Side-chain changes in a minibinder against an AB hydrolase-1 domain-containing protein

The target was an AB hydrolase-1 domain-containing protein from Pseudomonadota.

Target sequence: MNSGPQAYVQAQALFLYPADWIAANSARLADDEAHALAHFPDTENLLRRIHALETFNIEAELARIQTPTLLIANRDDMLVPWQQSRHLAKVLPNARLVLLEYGGHASSISDPLPFQRALLDFLSAQT

Starting binder sequence: DDDDRRWYSVVVVVVLKDPDDDDDDKLVLAGSFPLPADEEQKETAEEIIEKLEEYAKKYGDDGDRKVVVSVSRTDDPDFPFFFV

Co-folded model of the target and the binder:
């Protein structure tokens, strides 16, 4: 039963969501896993996406982005440490960092109201 | 809205134009995130999308950069990410 694709899909939840949210939403996650297994993308394609992020060397170009920029990070993010967003906020000339305490990497899914509020507040101030 | 797919998938792209090479736009930032489209949250999601499109128009139609927003509906959103 535990093929490579199934094990990978199940492991993704650990990096995306808080543990208590995973426990409370197990039926939903099981349904999502079944759907993802039916349409599982090639694991090497996912790894190439991750490697592209790592080799994306545009830091000098970041200084040219004068557009007001919002960075939303989660302190409990297991996939992308929030300190990476703090560093990006220091590099971007016109950035605002909002640091959320709960929701994991996918807080837009697991705890959407604070995520949406940060977006709406920022966008309302810019438009 | 008759579309019953559960999520908006929002993609944002920032492109810088090379002033010395008109054919060589540089992608600098791309990312996506889902917004819920269920009955209780759809109005807030649509307000965010509307303001994001206004933001893109305000900051993305000058001669040295573009901000492009693309929105679709899906039942299978990708996990959120932003590239630099």
């Amino acid at each position: 039963m535990n093929s490579g694709p199934q094990a990978y899909v199940q492991a993704q939840a650990l990096f995306l969501y808080p543990a208590d949210w995973i426990a409370a939403n197990s039926a939903r996650l099981a349904d999502d896993e079944a759907h993802a297994l039916a349409h599982f993308p090639d694991t090497e394609n996912l790894l190439r996406r991750i490697h592209a992020l790592e080799t994306f060397n545009i830091e000098a170009e970041l200084a040219r982005i004068q557009t007001p920029t919002l960075l939303i990070a989660n302190r409990d993010d297991m996939l992308v440490p929030w300190q990476q967003s703090r560093h990006l906020a220091k590099v971007l000339p016109n950035a605002r960092l909002v640091l959320l305490e709960y929701g994991g990497h996918a807080s837009s899914i697991s705890d959407p109201l604070p995520f949406q509020r940060a977006l709406l507040d920022f966008l309302s101030a810019q438009t | 809205d008759d579309d019953d797919r559960r999520w908006y998938s929002v993609v944002v792209v920032v492109v810088l134009k090379d002033p010395d090479d008109d054919d060589d736009d540089k992608l600098v930032l791309a990312g996506s995130f889902p917004l819920p489209a269920d009955e209780e949250q759809k109005e807030t999601a649509e307000e965010i999308i509307e303001k994001l499109e206004e933001y893109a128009k305000k900051y993305g139609d000058d001669g040295d950069r573009k901000v492009v927003v693309s929105v679709s509906r899906t039942d299978d959103p990708d996990f959120p990410f932003f590239f630099v």

All structures and binding outcomes here were computed, and none was measured.

Step 1 put valine in place of the binder's Ile48, histidine in place of Glu54, glutamine in place of Phe79 and threonine in place of Pro80. Ile48, on the binder's helix, had rested against the target's Gln116, Leu119 and Leu120. Our model estimated that these changes diminished binding, so the starting sequence remained the working design. The shorter valine no longer reached Gln116, the other changed positions lost steady contact, and the binder shifted. Any of these could have contributed.

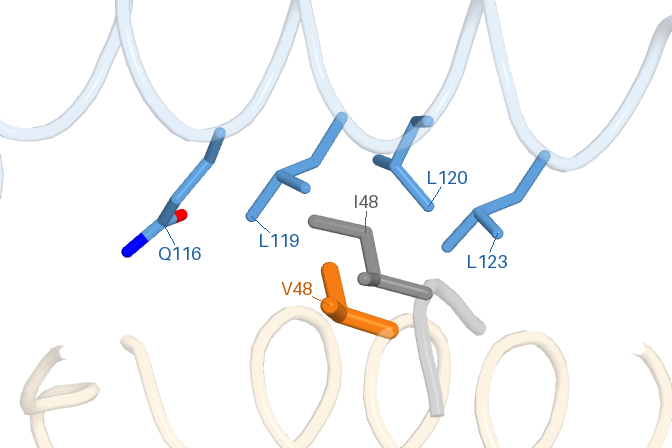
Valine in place of Ile48 near target Gln116, Leu119 and Leu120, with the old side chain gray, the new orange and target residues blue. Here and below, any dashes link polar atoms that lie close in one sampled model; some don't hold up in repeat predictions, and the text doesn't count them.

Step 2 put tyrosine in place of Trp7 and asparagine in place of Arg65. These strand residues had respectively touched the target's Ile109 and hydrogen-bonded to its Thr67. In this variant the predicted interaction was strengthened, and it became the working design. Both contacts survived, and Tyr7 added a hydrogen bond to target Arg28. Its hydroxyl can accept a bond from arginine, a plausible advantage, although neither change was tested alone.

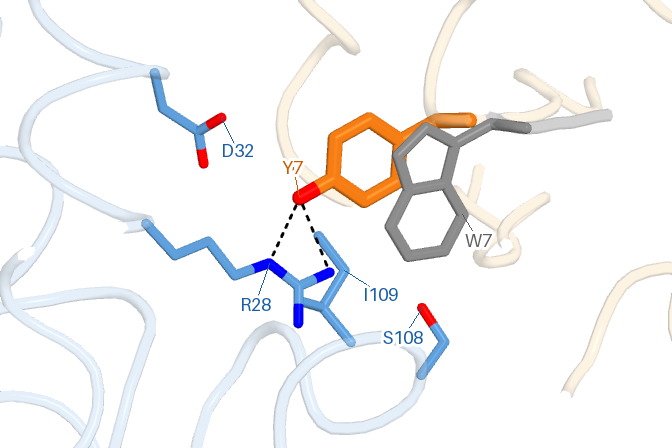
Tyrosine in place of Trp7, near target Arg28 and Ile109.

Step 3 put tryptophan in place of both Lys17 and Asn65, threonine in place of Lys51 and isoleucine in place of Val84. The helical Lys51 had lain across target Leu120 and Leu123. The prediction was reduced binding, and the changes were dropped. Thr51 missed Leu120, while Trp65 leaned on target Gln66 and Thr67 without the hydrogen bond, suggesting that bulk was a poor substitute for polar pairing.

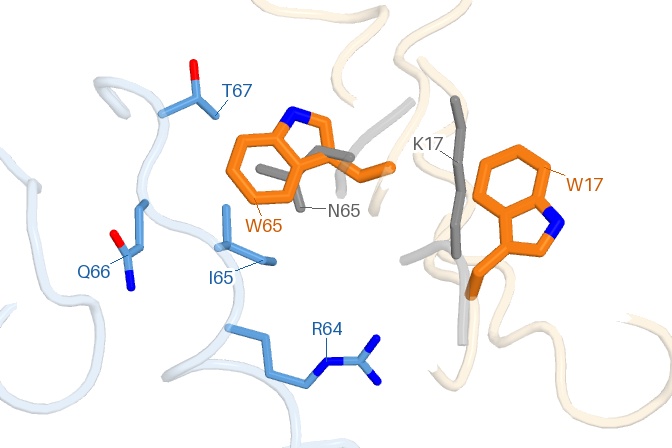
Tryptophan in place of Asn65 and Lys17, near target Arg64, Gln66 and Thr67.

Step 4 put serine in place of Arg6, alanine in place of Pro34, threonine in place of Phe82 and tyrosine in place of Phe83. Arg6 had formed a salt bridge with target Asp32. Engineered into the working design, these changes loosened modelled binding and were discarded. Ala34 kept proline's backbone hydrogen bond to target Ser108, but neutral Ser6 lost the salt bridge, a likelier cost.

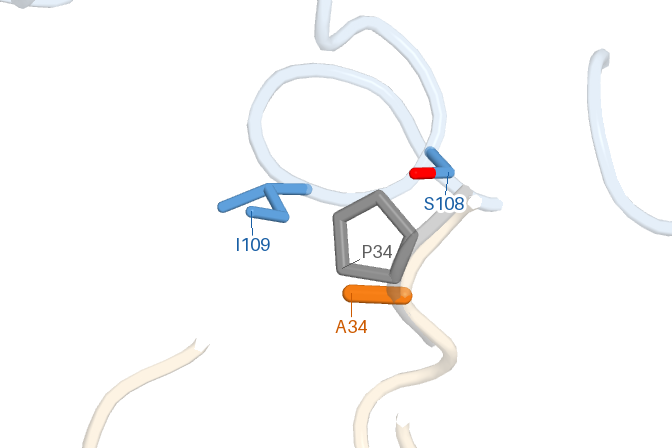
Alanine in place of Pro34, near target Ser108 and Ile109.

Step 5 put histidine in place of Tyr7, the partner of target Arg28, and isoleucine in place of Leu29, which had touched target Ile65. Relative to the working design, the pair seemed to disfavor predicted complex formation and was left out. Ile29 also reached target Leu62, but the smaller His7 lost the Arg28 bond and only grazed target Ile109, perhaps outweighing that gain.

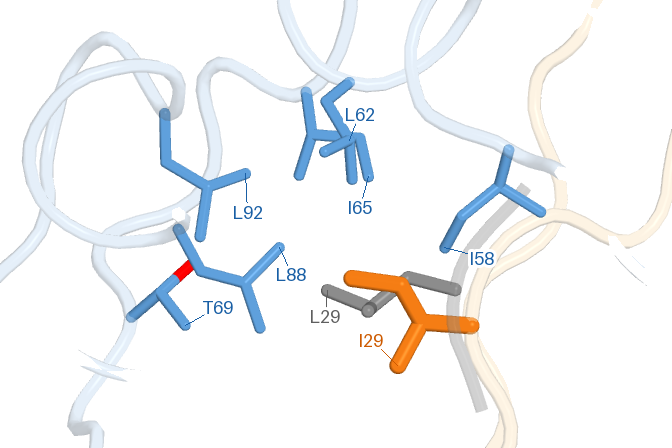
Isoleucine in place of Leu29, near target Leu62 and Ile65.

Step 6 put aspartate in place of Tyr7 and threonine in place of Asp76, a loop residue lying against target His35 and Ala36. Predicted affinity was lower, and neither was kept. Asp7 formed a salt bridge with target Arg28, while Thr76 retained little contact. Pairing opposite charges was apparently not enough.

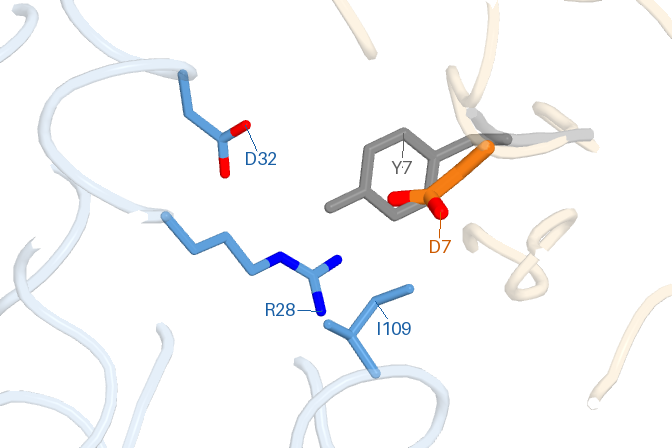
Aspartate in place of Tyr7, near target Arg28, Asp32 and Ile109.

Step 7 put serine in place of Leu27 and histidine in place of Tyr55, whose ring had nestled among target Thr67, Phe122, Leu123 and Gln126. Our model estimated little change in binding, and the working design stood. Ser27 lost target Phe56. His55 lost Phe122 but kept the other neighbors and a hydrogen bond to the backbone of target Pro68, so another polar ring seemed adequate.

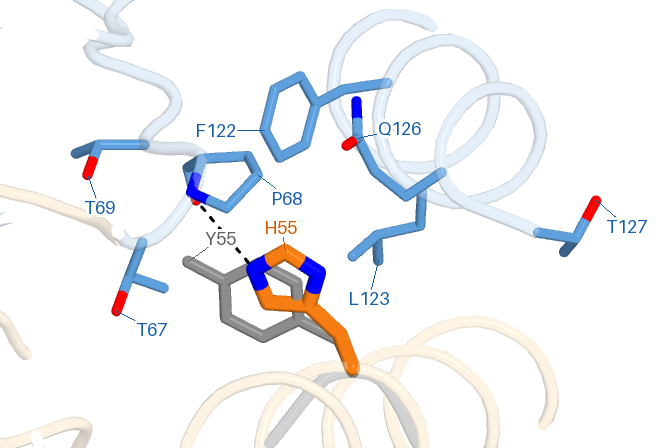
Histidine in place of Tyr55, near target Pro68, Phe122 and Leu123.

Step 8 put glutamate in place of Lys51, leucine in place of Asn65, asparagine in place of Val67 and glutamine in place of Phe83. Lys51 had covered target Leu120, and Asn65 had bonded to target Thr67. In this variant the modelled interaction was weakened, and it was set aside. Both contacts disappeared, echoing step 3. Leu65 settled on target Ile65, but its side chain cannot hydrogen-bond, a possible penalty.

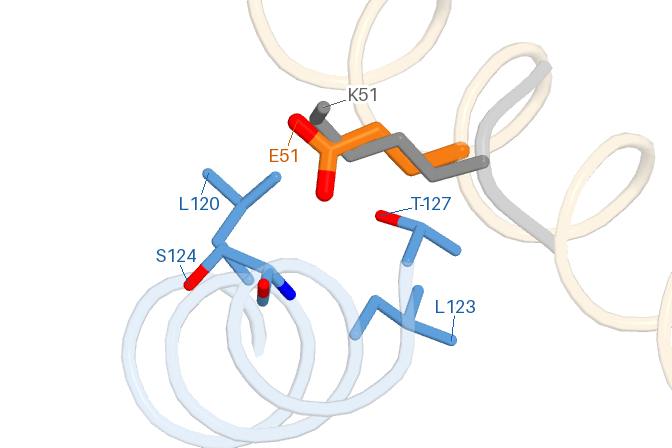
Glutamate in place of Lys51, near target Leu120 and Leu123.

Step 9 put alanine in place of Thr44, a helix residue touching target Gln116. The prediction was essentially unchanged binding, and threonine stayed. Alanine only brushed Gln116, so this contact probably contributed little.

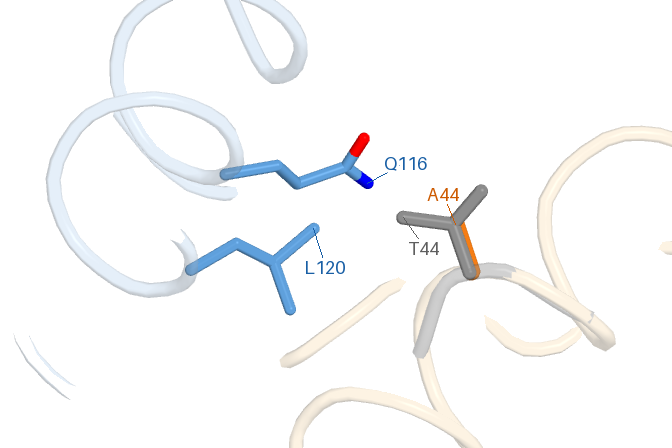
Alanine in place of Thr44, near target Gln116 and Leu120.

Step 10 put threonine in place of Asn65 and alanine in place of Pro80, a loop residue contacting target His105 and Ala106. Built into the working design, the pair preserved predicted binding but was not adopted. Ala80 lost its contacts, while Thr65 still hydrogen-bonded to target Thr67, suggesting that another small polar side chain could serve.

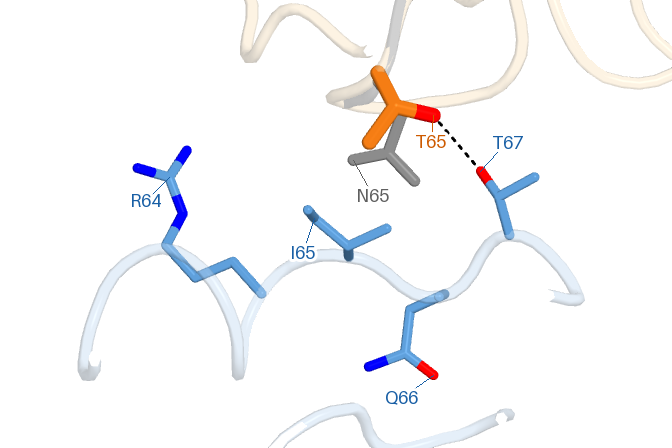
Threonine in place of Asn65, near target Gln66 and Thr67.

Step 11 put tyrosine in place of Val14, which had touched target Ile65 from the first strand. Relative to the working design, this appeared to favor predicted complex formation, and it was carried forward. Tyr14 stretched across target Ile65, Thr67 and Thr69. A broad ring with a polar tip probably suited this partly hydrophobic, partly polar surface.

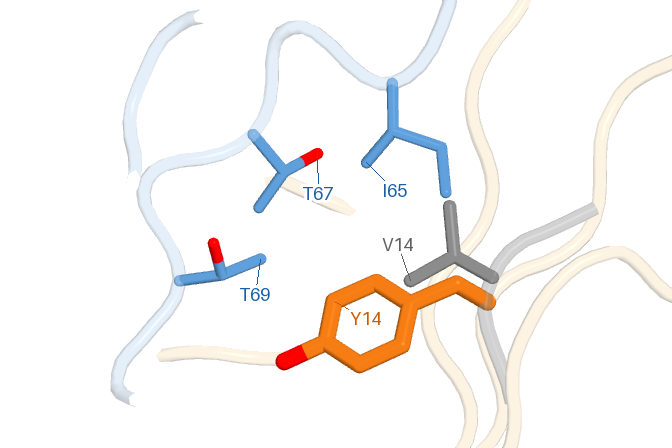
Tyrosine in place of Val14, near target Ile65, Thr67 and Thr69.

Step 12 put glutamine in place of Tyr7, histidine in place of Lys17, arginine in place of Lys51 and alanine in place of Phe82. Tyr7 had engaged target Arg28, and Lys51 target Leu120. Computed affinity was far lower, and the set was rejected. Both contacts vanished and the binder shifted. Arginine missed Leu120 just as threonine and glutamate had, hinting that lysine's fit mattered beyond its charge.

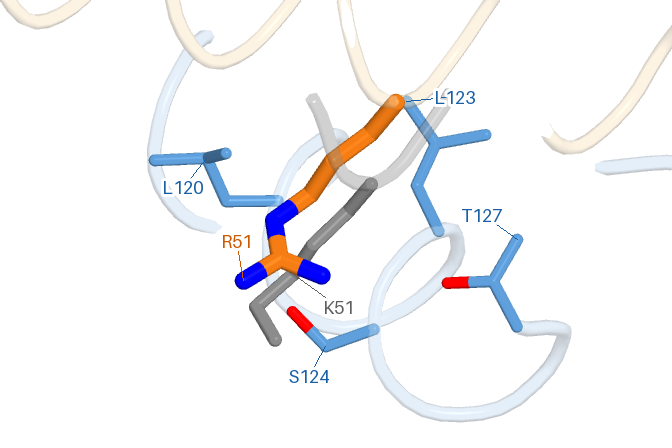
Arginine in place of Lys51, near target Leu120 and Leu123.

Step 13 put leucine in place of Phe79, a loop residue against target Leu16, Ala106 and Ile109. Our model estimated about the same binding, and phenylalanine remained. Leucine found target Leu46 instead, apparently trading one hydrophobic contact surface for another.

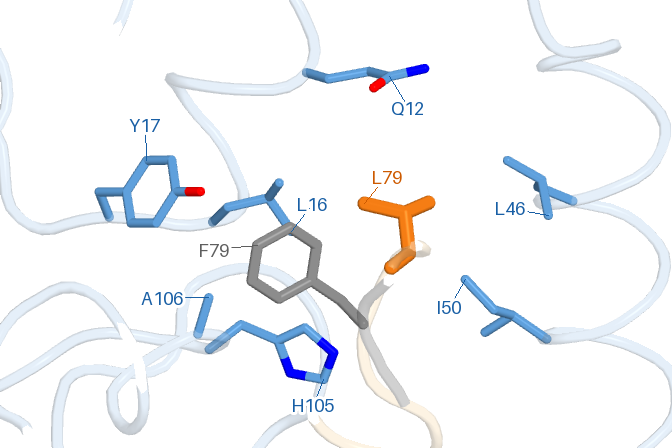
Leucine in place of Phe79, near target Leu16, Leu46 and Ala106.

Step 14 put glutamate in place of Pro36, threonine in place of both Glu47 and Ile48, and phenylalanine in place of Tyr59. Glu47 and Ile48 had shared target Leu120, and Tyr59 had hydrogen-bonded to target Gln126. In this variant the predicted interaction was greatly weakened, and nothing was kept. Glu36 gained a salt bridge to target Arg28, but the threonines covered less of the target helix and Phe59 lacked the bonding hydroxyl. Those losses plausibly dominated.

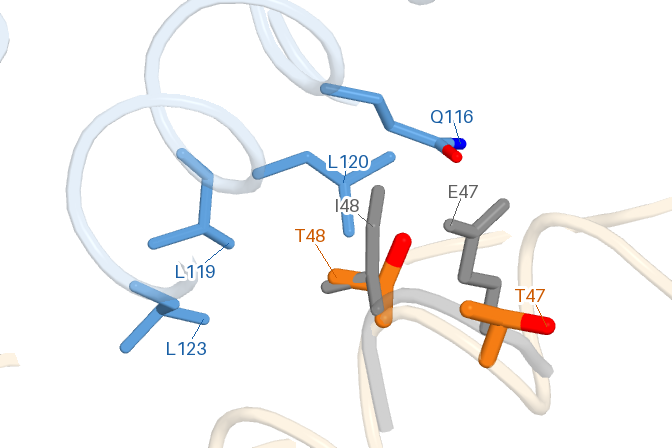
Threonine in place of Ile48 and Glu47, near target Gln116, Leu119 and Leu120.

Step 15 put glutamate in place of Arg6, tryptophan in place of both Tyr7 and Leu16, and methionine in place of Ile48. Arg6 had paired with target Asp31 and Asp32. The prediction was sharply reduced binding, and the changes were discarded. The binder shifted, Glu6 lost contact, Trp7 lost target Arg28 and Trp16 lost target Glu61. Met48 kept isoleucine's partners, so the first strand seemed the likelier cause, perhaps partly through repulsion between acidic side chains.

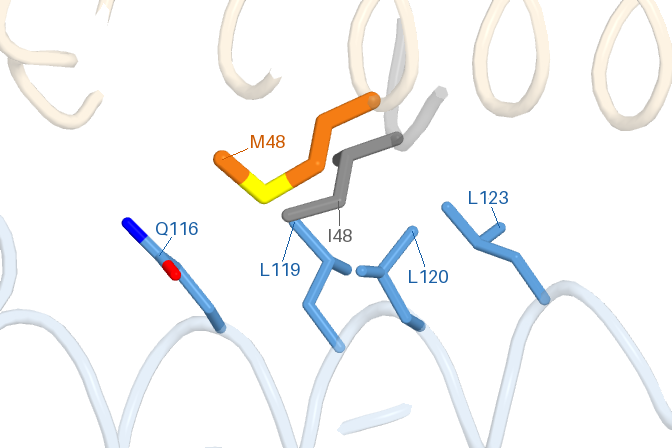
Methionine in place of Ile48, near target Gln116, Leu119 and Leu120.

Step 16 put proline in place of Leu27, alanine in place of Leu29, asparagine in place of Gln41 and leucine in place of Phe82. Leu29 had rested on target Leu62 and Ile65, and Gln41 had contacted target Pro112 and Gln116. Engineered into the working design, the set tightened predicted binding and was kept. Asn41 retained the hydrogen bond to Gln116, Ala29 only skimmed its neighbors, and Pro27 and Leu82 had no lasting target contact. The contacts did not explain the gain.

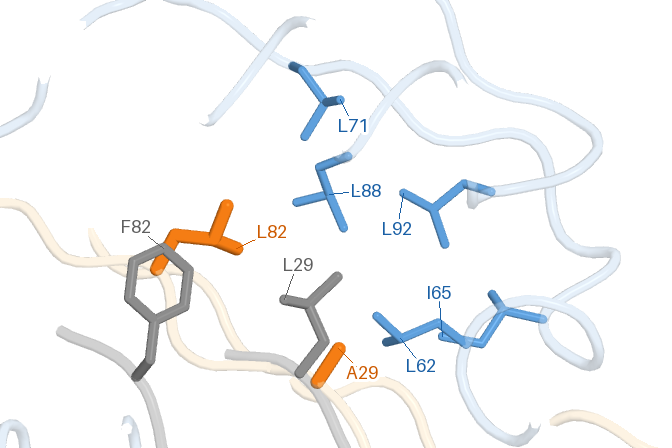
Alanine in place of Leu29 and leucine in place of Phe82, with target Leu62 and Ile65.

The best design combined steps 2, 11 and 16 and was predicted to bind far better than the start, with a confidently modelled interface.

Final sequence: DDDDRRYYSVVVVYVLKDPDDDDDDKPVAAGSFPLPADEENKETAEEIIEKLEEYAKKYGDDGDNKVVVSVSRTDDPDFPFLFV

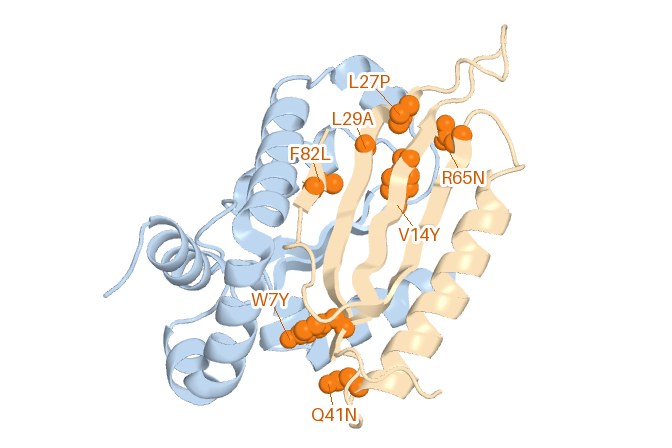
The final complex, with the target pale blue, the binder pale orange and side chains differing from the start as orange spheres.

On the binder's strands, the predictions favored tyrosine at position 14, spanning target Ile65, Thr67 and Thr69, the only gain traced to a single change. Grouped changes also pointed to tyrosine at 7 for target Arg28 and Ile109, arginine at 6 for target Asp32, and a small hydrogen-bonding residue at 65 for target Thr67. Along the binder's helix, they favored the hydrocarbon of Ile48 and Lys51 against the target's Leu119, Leu120 and Leu123, with polar rings at 55 and 59.

Binder positions 44, 79 and 80 tolerated some substitution. The predictions argued against an acid at 6, replacing Tyr7 or Lys51, shortening Ile48 and placing a hydrophobic side chain at 65, although each of these was tried only alongside other changes.